# Mutating a nanobody at an oxidoreductase surface

The starting design is a 117-residue nanobody that meets its target, an oxidoreductase, with all three CDR loops and part of its framework. Nothing here was measured: the structures and every effect on binding are computed predictions.

Target sequence: MSQPNSAHTPQLVTRDGDIIPDGWTLLADDDTTGADGPFILGFERALRELDSRNGHYGVRVLPADDIRLLEPFLEKITLIEVAFPGYRDGRGYSTARILREDLGFTGIVRAVGDVLRDQLFYMLRCGFDEFLVKDKDPSQAITSAAKRFQTVYQGAADTNRPAWALRHTQA

Starting nanobody: QVQLQESGGGLVQAGGSLRLSCAASGSISRFARVGWYRQAPGKQRELVAVIQKVGTFYADSVKGRFTISRDNAKNTVYLQMDSLRPEDTAVYYCNAYQASLSSERYWGQGTQVTVSS

Modelled complex:
Amino acid sequence: MSQPNSAHTPQLVTRDGDIIPDGWTLLADDDTTGADGPFILGFERALRELDSRNGHYGVRVLPADDIRLLEPFLEKITLIEVAFPGYRDGRGYSTARILREDLGFTGIVRAVGDVLRDQLFYMLRCGFDEFLVKDKDPSQAITSAAKRFQTVYQGAADTNRPAWALRHTQA
Amino acid sequence: QVQLQESGGGLVQAGGSLRLSCAASGSISRFARVGWYRQAPGKQRELVAVIQKVGTFYADSVKGRFTISRDNAKNTVYLQMDSLRPEDTAVYYCNAYQASLSSERYWGQGTQVTVSS
Repeated sequence: MSQPNSAHTPQLVTRDGDIIPDGWTLLADDDTTGADGPFILGFERALRELDSRNGHYGVRVLPADDIRLLEPFLEKITLIEVAFPGYRDGRGYSTARILREDLGFTGIVRAVGDVLRDQLFYMLRCGFDEFLVKDKDPSQAITSAAKRFQTVYQGAADTNRPAWALRHTQA
Repeated sequence: QVQLQESGGGLVQAGGSLRLSCAASGSISRFARVGWYRQAPGKQRELVAVIQKVGTFYADSVKGRFTISRDNAKNTVYLQMDSLRPEDTAVYYCNAYQASLSSERYWGQGTQVTVSS
């Protein structure tokens, strides 16, 4: 298999295996919100500025950030990038589950940073939608994980009780 | 239970235009993204265009020629296709993605676009 830490350029991939460009611009703390968006704000900047901003933004969160502090602003957020500074730092999984289960966030949750093939199955379980994954074959990596997830998810679907989703599984 | 219905496909000469519609049976504002895909005979499905609450994305092969848009009041997403080429010939599918812990994806039945030389 390929060596760990090969210099694979990360690519943004959806759960369906589609490689897409990232259409978002991450703003540094001192950057102005100039002509081009949509913009991703750092966590602290989002806390300071979202109340007074119009429109919709992305927010990048780090493992130590308390995601619950974003709750008042979630209607202004359409993307949350959850950073994984190292593949062994598992706090990002909890962040995604809190967003989905406790806060009811319905925007895109994206995994960024040290995102590798072996993490993708667990990321799908936590409610991630997009992955900036370091892999030589990003589409195959996510497609393989999604097959495993789909098998496990259908086995647990009765406990989840999304009745209209069960009626659509044959399509 | 959300249903998606595509319309607007047909036969058109190269250089012509078509506008595809994807009408949803429920509110489209609940979806994290809505997109158009296409599949030509013998080829893999490819992403054509996506619209999110903010921002759009286009495949390189259609950039500058196709425009995706939405009308939330009509629960409809459109794909305006200009400067059509024979290689745009395909079945075009609408897809809606609802982000959640279990995530749901909805597909339309497809509409045929045929571009003649």

Numbering is sequential along each chain. In the binder's CDR1, Ala32 rests on target Ile108 and Arg33 forms a salt bridge with target Glu130. CDR2 covers target Pro21, Trp24, Pro38, His56 and Thr78, while framework residues Tyr37 and Leu47 meet target Asp18 and Ile20. CDR3 reaches from target Arg15 and Asp16 to Arg100 and Glu101, with binder Tyr97 hydrogen-bonded to target Asp129.

Each round mutates the binder, starting from the best design so far.

## Round 1: Phe57Asn/Ala99His/Tyr106Trp

Predicted affinity decreases sharply with Phe57Asn/Ala99His/Tyr106Trp, and the mutations are discarded. Binder Phe57 originally lies against target Pro21, Ala99 grazes target Arg100, Thr106, Gly107 and Asp129, and binder Tyr106 has no lasting contact. The variant cannot be placed reliably, and no single mutation can be blamed.

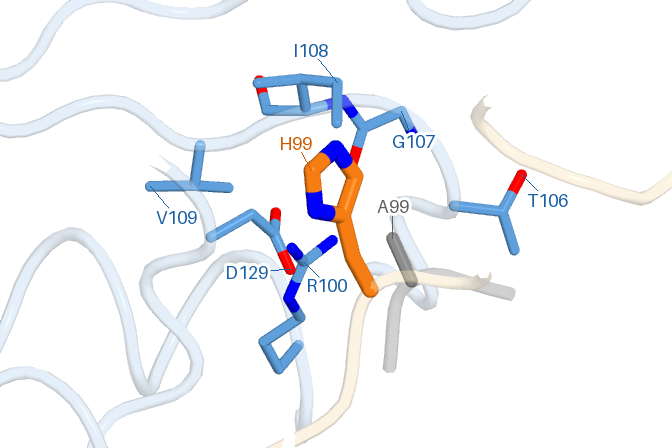
Ala99His laid onto the earlier pose, with the old side chain gray, the new one orange and target residues, including Thr106 and Asp129, blue. Only one of the repeated predictions is pictured each time, with dashes for its possible hydrogen bonds; only those that persist from model to model count as bonds in the text.

## Round 2: Ala99Asn

Ala99Asn alone makes the modelled interface deteriorate greatly and is dropped. The alanine's light contacts give way to an uncertain pose. Its methyl group probably occupies a space too tight for an amide.

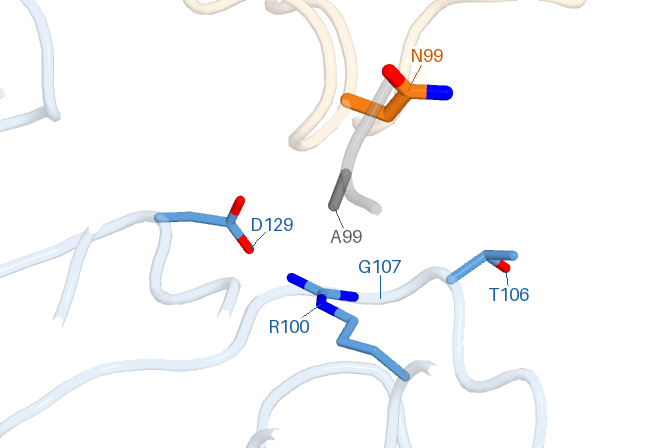
Ala99Asn beside target Arg100, Thr106, Gly107 and Asp129.

## Round 3: Ala99Gly/Arg105Thr

With Ala99Gly/Arg105Thr, predicted affinity is about unchanged, so the starting design stays. Binder Gly99 makes a backbone-to-backbone hydrogen bond with target Thr106, and binder Thr105 replaces the salt bridge to target Asp16 with a hydrogen bond. Target Asp18 trades its hydrogen bond with binder Tyr37 for a salt bridge with binder Arg45. These exchanges may roughly cancel.

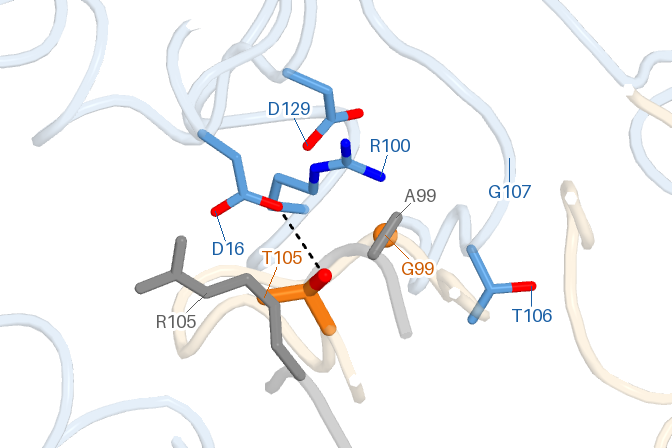
Ala99Gly/Arg105Thr with target Asp16, Thr106 and Asp129.

## Round 4: Arg33Tyr/Ser100Met/Tyr106Leu

Arg33Tyr/Ser100Met/Tyr106Leu brings a large decrease in predicted affinity and is rejected. Tyrosine cannot reproduce the salt bridge to target Glu130, and methionine adds bulk where serine brushes target Arg100 and Gly127. Without a dependable pose, the cause remains open.

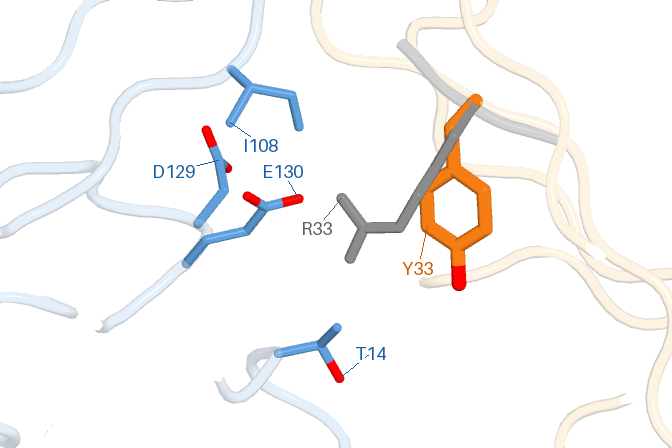
Arg33Tyr laid onto the earlier pose near target Ile108 and Glu130.

## Round 5: Ser103Lys/Arg105Tyr

Ser103Lys/Arg105Tyr leaves predicted affinity roughly level and is not adopted. In a shifted pose, binder Lys103 exchanges serine's hydrogen bond to target Arg15 for one to the Gly127 backbone and a salt bridge with Asp129. It also approaches the like charge of target Arg100, which may offset the gain. Binder Tyr105 hydrogen-bonds to the backbone of target Asp16, whose salt bridge passes to binder Arg45.

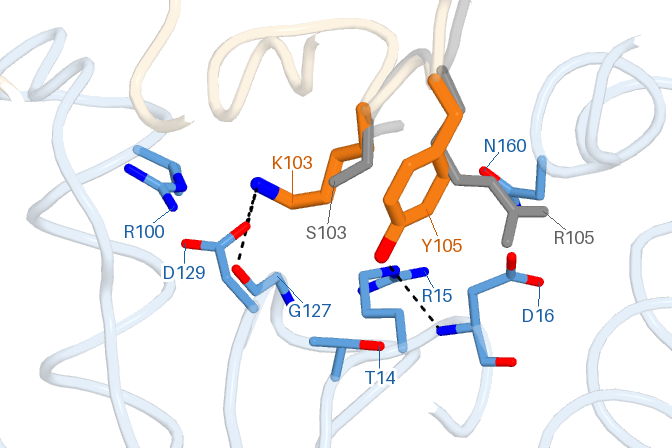
Ser103Lys/Arg105Tyr among target Arg15, Asp16, Arg100 and Asp129.

## Round 6: Ala32Glu/Lys53Ala/Phe57Leu

The modelled interface deteriorates severely under Ala32Glu/Lys53Ala/Phe57Leu, which is set aside. The mutations put a charge beside hydrophobic target Ile108, trim the side chain lying on target His56 and Thr78, and remove the ring against target Pro21. Any of these could explain why no credible pose emerges.

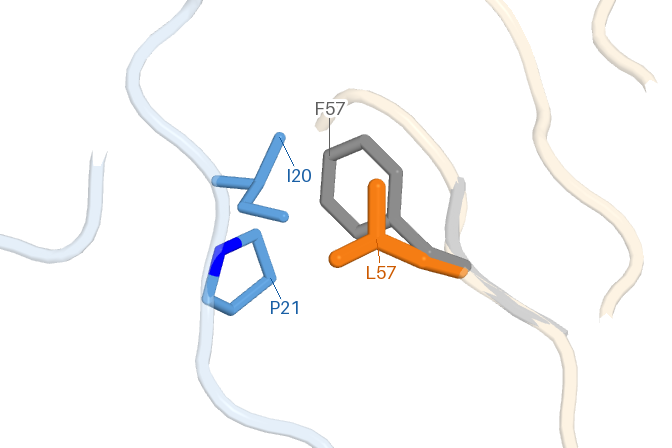
Phe57Leu laid onto the earlier pose beside target Ile20 and Pro21.

## Round 7: Arg33Gln/Ser103Thr/Glu104Tyr

Arg33Gln/Ser103Thr/Glu104Tyr decreases predicted affinity steeply and is dropped. Glutamine lacks the charge that pairs with target Glu130, threonine adds a branch beside target Arg15, and binder Glu104 has no stable target contact to lose. The variant's placement is uncertain, so its contacts offer no explanation.

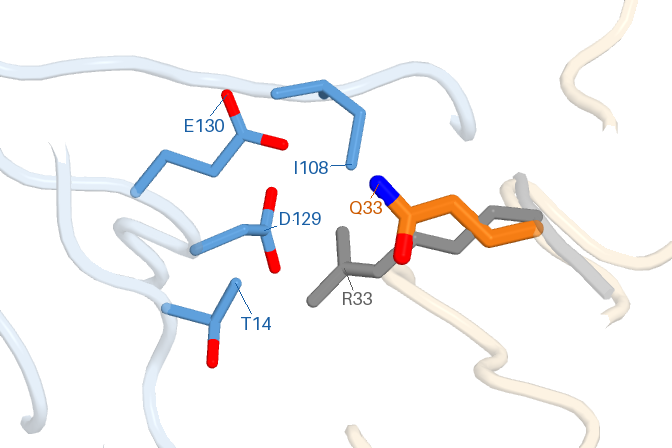
Arg33Gln laid onto the earlier pose near target Thr14 and Glu130.

## Round 8: Ala32His

With Ala32His, the modelled interface deteriorates greatly, so alanine stays. Its methyl group sits directly on target Ile108, whereas the histidine variant finds no convincing pose. A polar ring is probably too large for this spot.

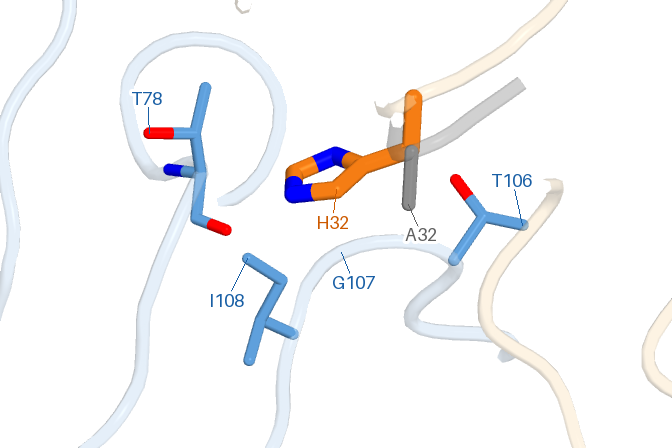
Ala32His near target Thr78, Gly107 and Ile108.

## Round 9: Ser100Glu/Tyr106Met

Ser100Glu/Tyr106Met causes a large decrease in predicted affinity and is discarded. The nanobody adopts a different pose, with its residue 100 against target Ala83 and Gly113 instead of Arg100 and Gly127. Binder residue 106 still makes no regular contact. Glutamate may fit the original site poorly, though its effect is not isolated.

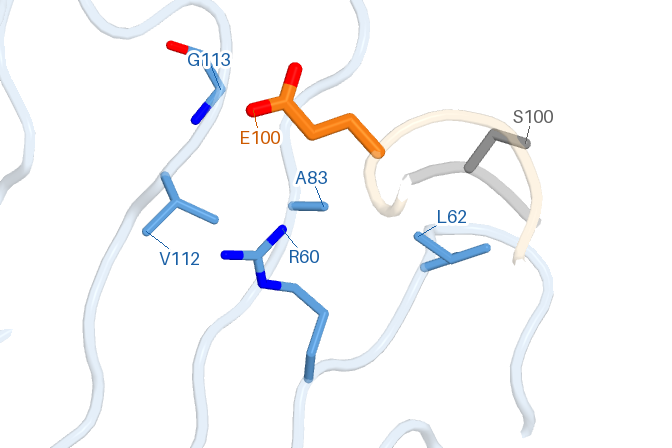
Ser100Glu near target Ala83 and Gly113, with the old binder laid onto the new pose.

## Round 10: Gln52Asn/Leu101Tyr

After Gln52Asn/Leu101Tyr, predicted affinity decreases sharply, and neither mutation is kept. The shorter binder Asn52 loses faint contacts with target Trp24 and Glu130. Binder Tyr101 retains leucine's packing on target Arg100 and Glu101, loses that on Cys126, and hydrogen-bonds to Arg97 and Glu101. Added hydrogen bonds need not help, since polar groups must give up water to form them.

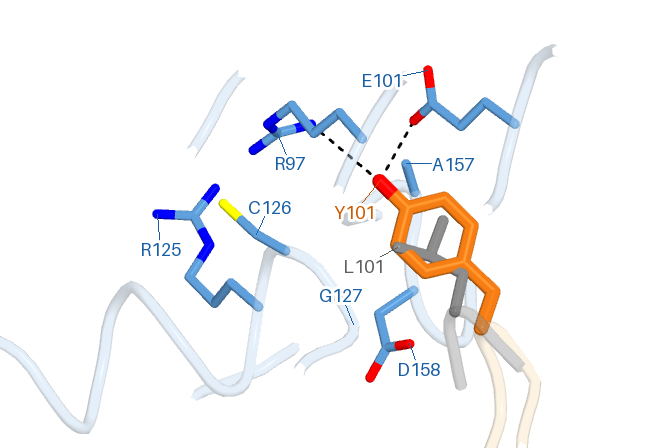
Leu101Tyr with target Arg97, Glu101 and Cys126.

## Round 11: Ala99Tyr

Ala99Tyr makes the modelled interface deteriorate severely and is rejected. No trustworthy pose remains once a ring replaces the methyl group near target Thr106 and Gly107. As with asparagine, crowding is the likely reason.

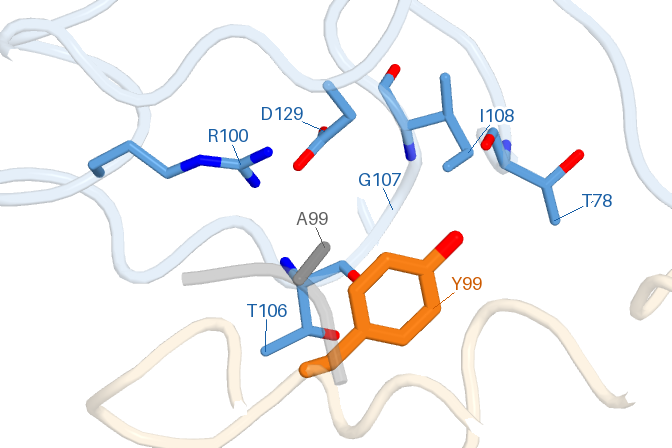
Ala99Tyr laid onto the earlier pose near target Thr106, Gly107 and Asp129.

## Round 12: Ser100Gly

Ser100Gly increases predicted affinity, and this variant becomes the best design so far. The pose shifts, and glycine skims target Arg15 and Asp129 as well as Arg100 and Gly127. Binder Tyr97 and Leu101 lose packing on target Ile108 and Arg100, respectively, so contacts alone do not explain the gain. Glycine may let the loop adopt a less strained shape.

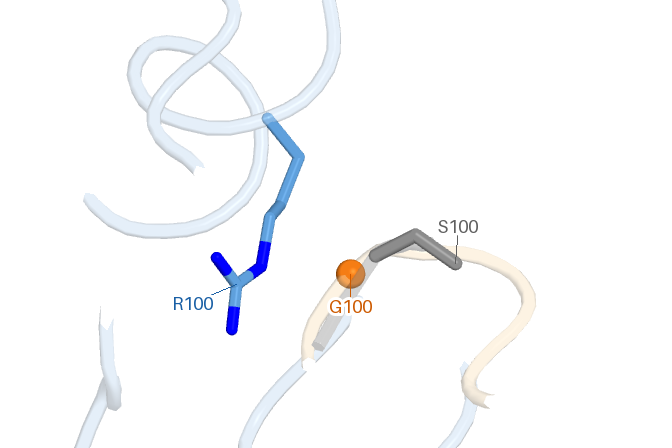
Ser100Gly beside target Arg100.

## Round 13: Gln52Asp

With Gln52Asp, predicted affinity decreases, so glutamine is retained. In the best design so far, binder Gln52 hydrogen-bonds to target Trp24, whereas aspartate holds no contact. Binder Tyr37 also loses its hydrogen bond to target Asp18, and binder Phe57 leaves target Pro21. Like asparagine, aspartate seems too short to reach a partner.

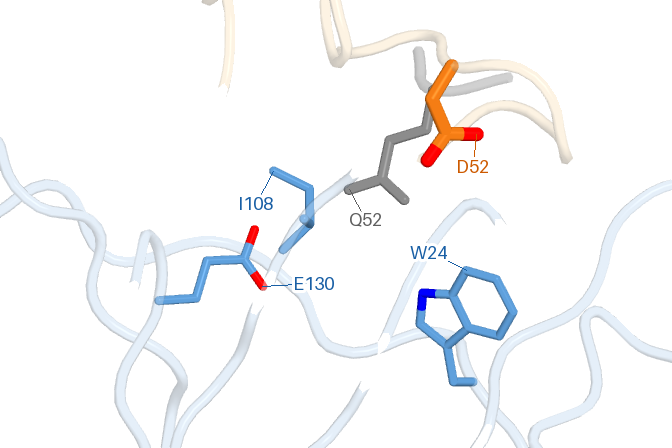
Gln52Asp with target Trp24, Ile108 and Glu130.

## Round 14: Ala99Met/Tyr106Ser

Under Ala99Met/Tyr106Ser, the modelled interface deteriorates greatly, and both mutations are dropped. The variant has no well-defined pose. Methionine plausibly overfills alanine's space beside target Thr106, Gly107 and Ile108, although losing binder Tyr106 could also disturb the loop.

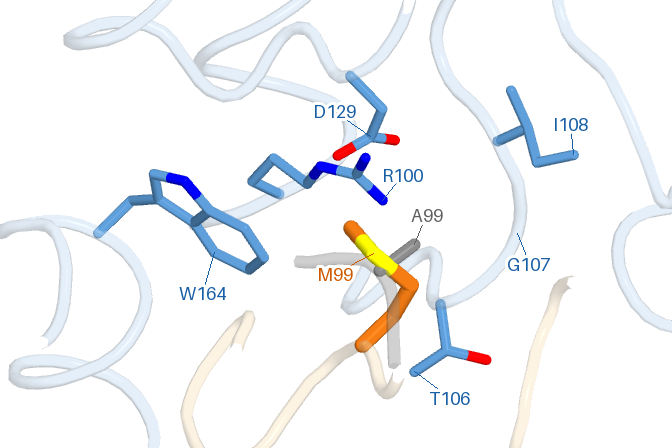
Ala99Met among target Arg100, Thr106, Ile108 and Asp129.

## Round 15: Val54Tyr/Ala99Arg/Leu101Trp

Val54Tyr/Ala99Arg/Leu101Trp decreases predicted affinity steeply and is discarded. Each mutation enlarges a binder side chain already touching the target, including Val54 on target Trp24, Pro38 and His56, and Leu101 on target Cys126. The lack of a reliable pose fits crowding at binder position 99, but the other mutations may contribute.

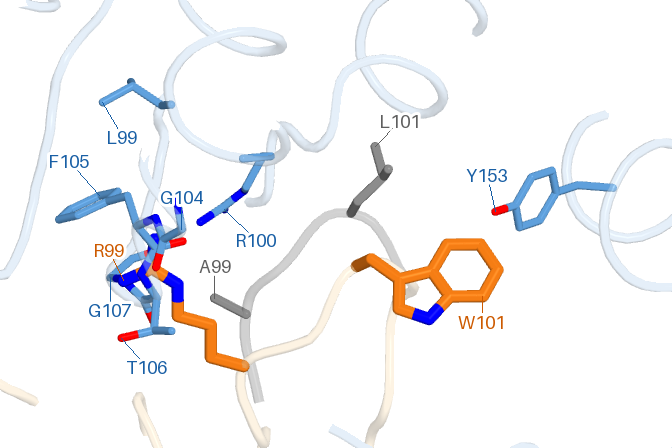
Leu101Trp and Ala99Arg laid onto the earlier pose near target Arg100, Phe105 and Thr106.

## Round 16: Gly55Ile/Ser103Pro

With Gly55Ile/Ser103Pro, the modelled interface improves, and both mutations are carried forward. Where glycine only grazes target Pro38, binder Ile55 settles against target Trp24, Pro38 and His56, whose rings suit a hydrophobic partner. Binder Pro103 rests on target Arg15 instead of hydrogen-bonding to it and may stiffen CDR3. The shifted pose restores the packing lost in round 12, though target Trp24 loses its bond to binder Gln52 and its packing with binder Val54. Neither mutation can be credited alone.

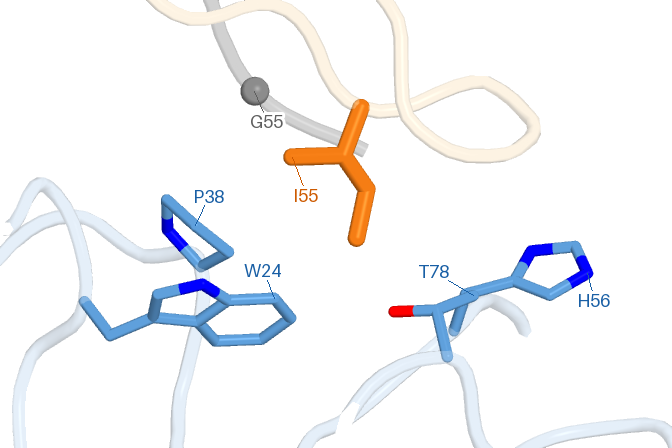
Gly55Ile with target Trp24, Pro38, His56 and Thr78.

## Round 17: Arg33Ile/Leu101Ile/Arg105Ser

Arg33Ile/Leu101Ile/Arg105Ser increases predicted affinity and is kept. Binder Ile33 gives up the salt bridge to target Glu130 for hydrophobic contact with target Ile108. Binder Ile101 keeps only leucine's packing on target Glu101, and binder Ser105 holds target Asp16 by a hydrogen bond instead of a salt bridge. As the pose shifts, binder Gln52 gains hydrogen bonds to target Thr78. Both salt bridges appear dispensable in this combination, but the source of the gain is not isolated.

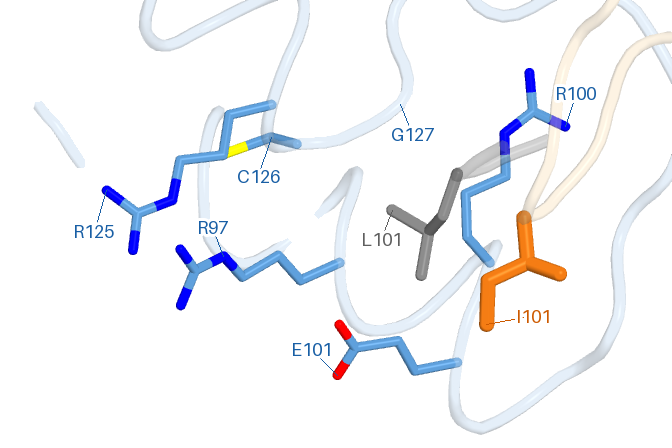
Leu101Ile near target Arg100, Glu101 and Cys126.

## The final design

The best design overall carries Arg33Ile/Gly55Ile/Ser100Gly/Leu101Ile/Ser103Pro/Arg105Ser. Its predicted affinity is far higher than that of the starting design, and its interface is modelled with confidence.

Final sequence: QVQLQESGGGLVQAGGSLRLSCAASGSISRFAIVGWYRQAPGKQRELVAVIQKVITFYADSVKGRFTISRDNAKNTVYLQMDSLRPEDTAVYYCNAYQAGISPESYWGQGTQVTVSS

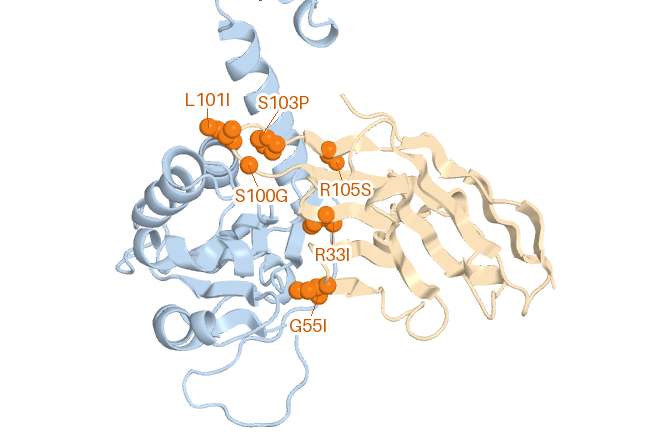
The whole final complex, with the target pale blue, the binder pale orange and the mutated side chains as orange spheres.

## What this target wants from a binder

The predictions favor nonpolar side chains on two target patches. Binder Ala32, Ile33 and Tyr97 gather around target Ile108, while binder Ile55 and Phe57 cover target Trp24 and Pro38. The framework contributes too, with Tyr37 and Leu47 on target Ile20.

Polar partners complete the modelled interface. Binder Tyr97 hydrogen-bonds to target Asp129, binder Ser105 and Trp107 to target Asp16, and binder Gln52 to target Thr78, while binder Arg45 pairs with target Asp18. In CDR3, the predictions favor alanine at 99, with glycine apparently tolerated, and glycine at 100. Binder Ile101 and Pro103 supply compact packing against target Glu101 and Arg15. Of the retained mutations, only Ser100Gly shows its benefit alone.

The predictions argue against side chains larger than alanine at binder position 99, a bulky polar residue at 32, and shortening Gln52. They favor hydrophobic bulk where the surface has room for it, and small residues where the loops already lie close.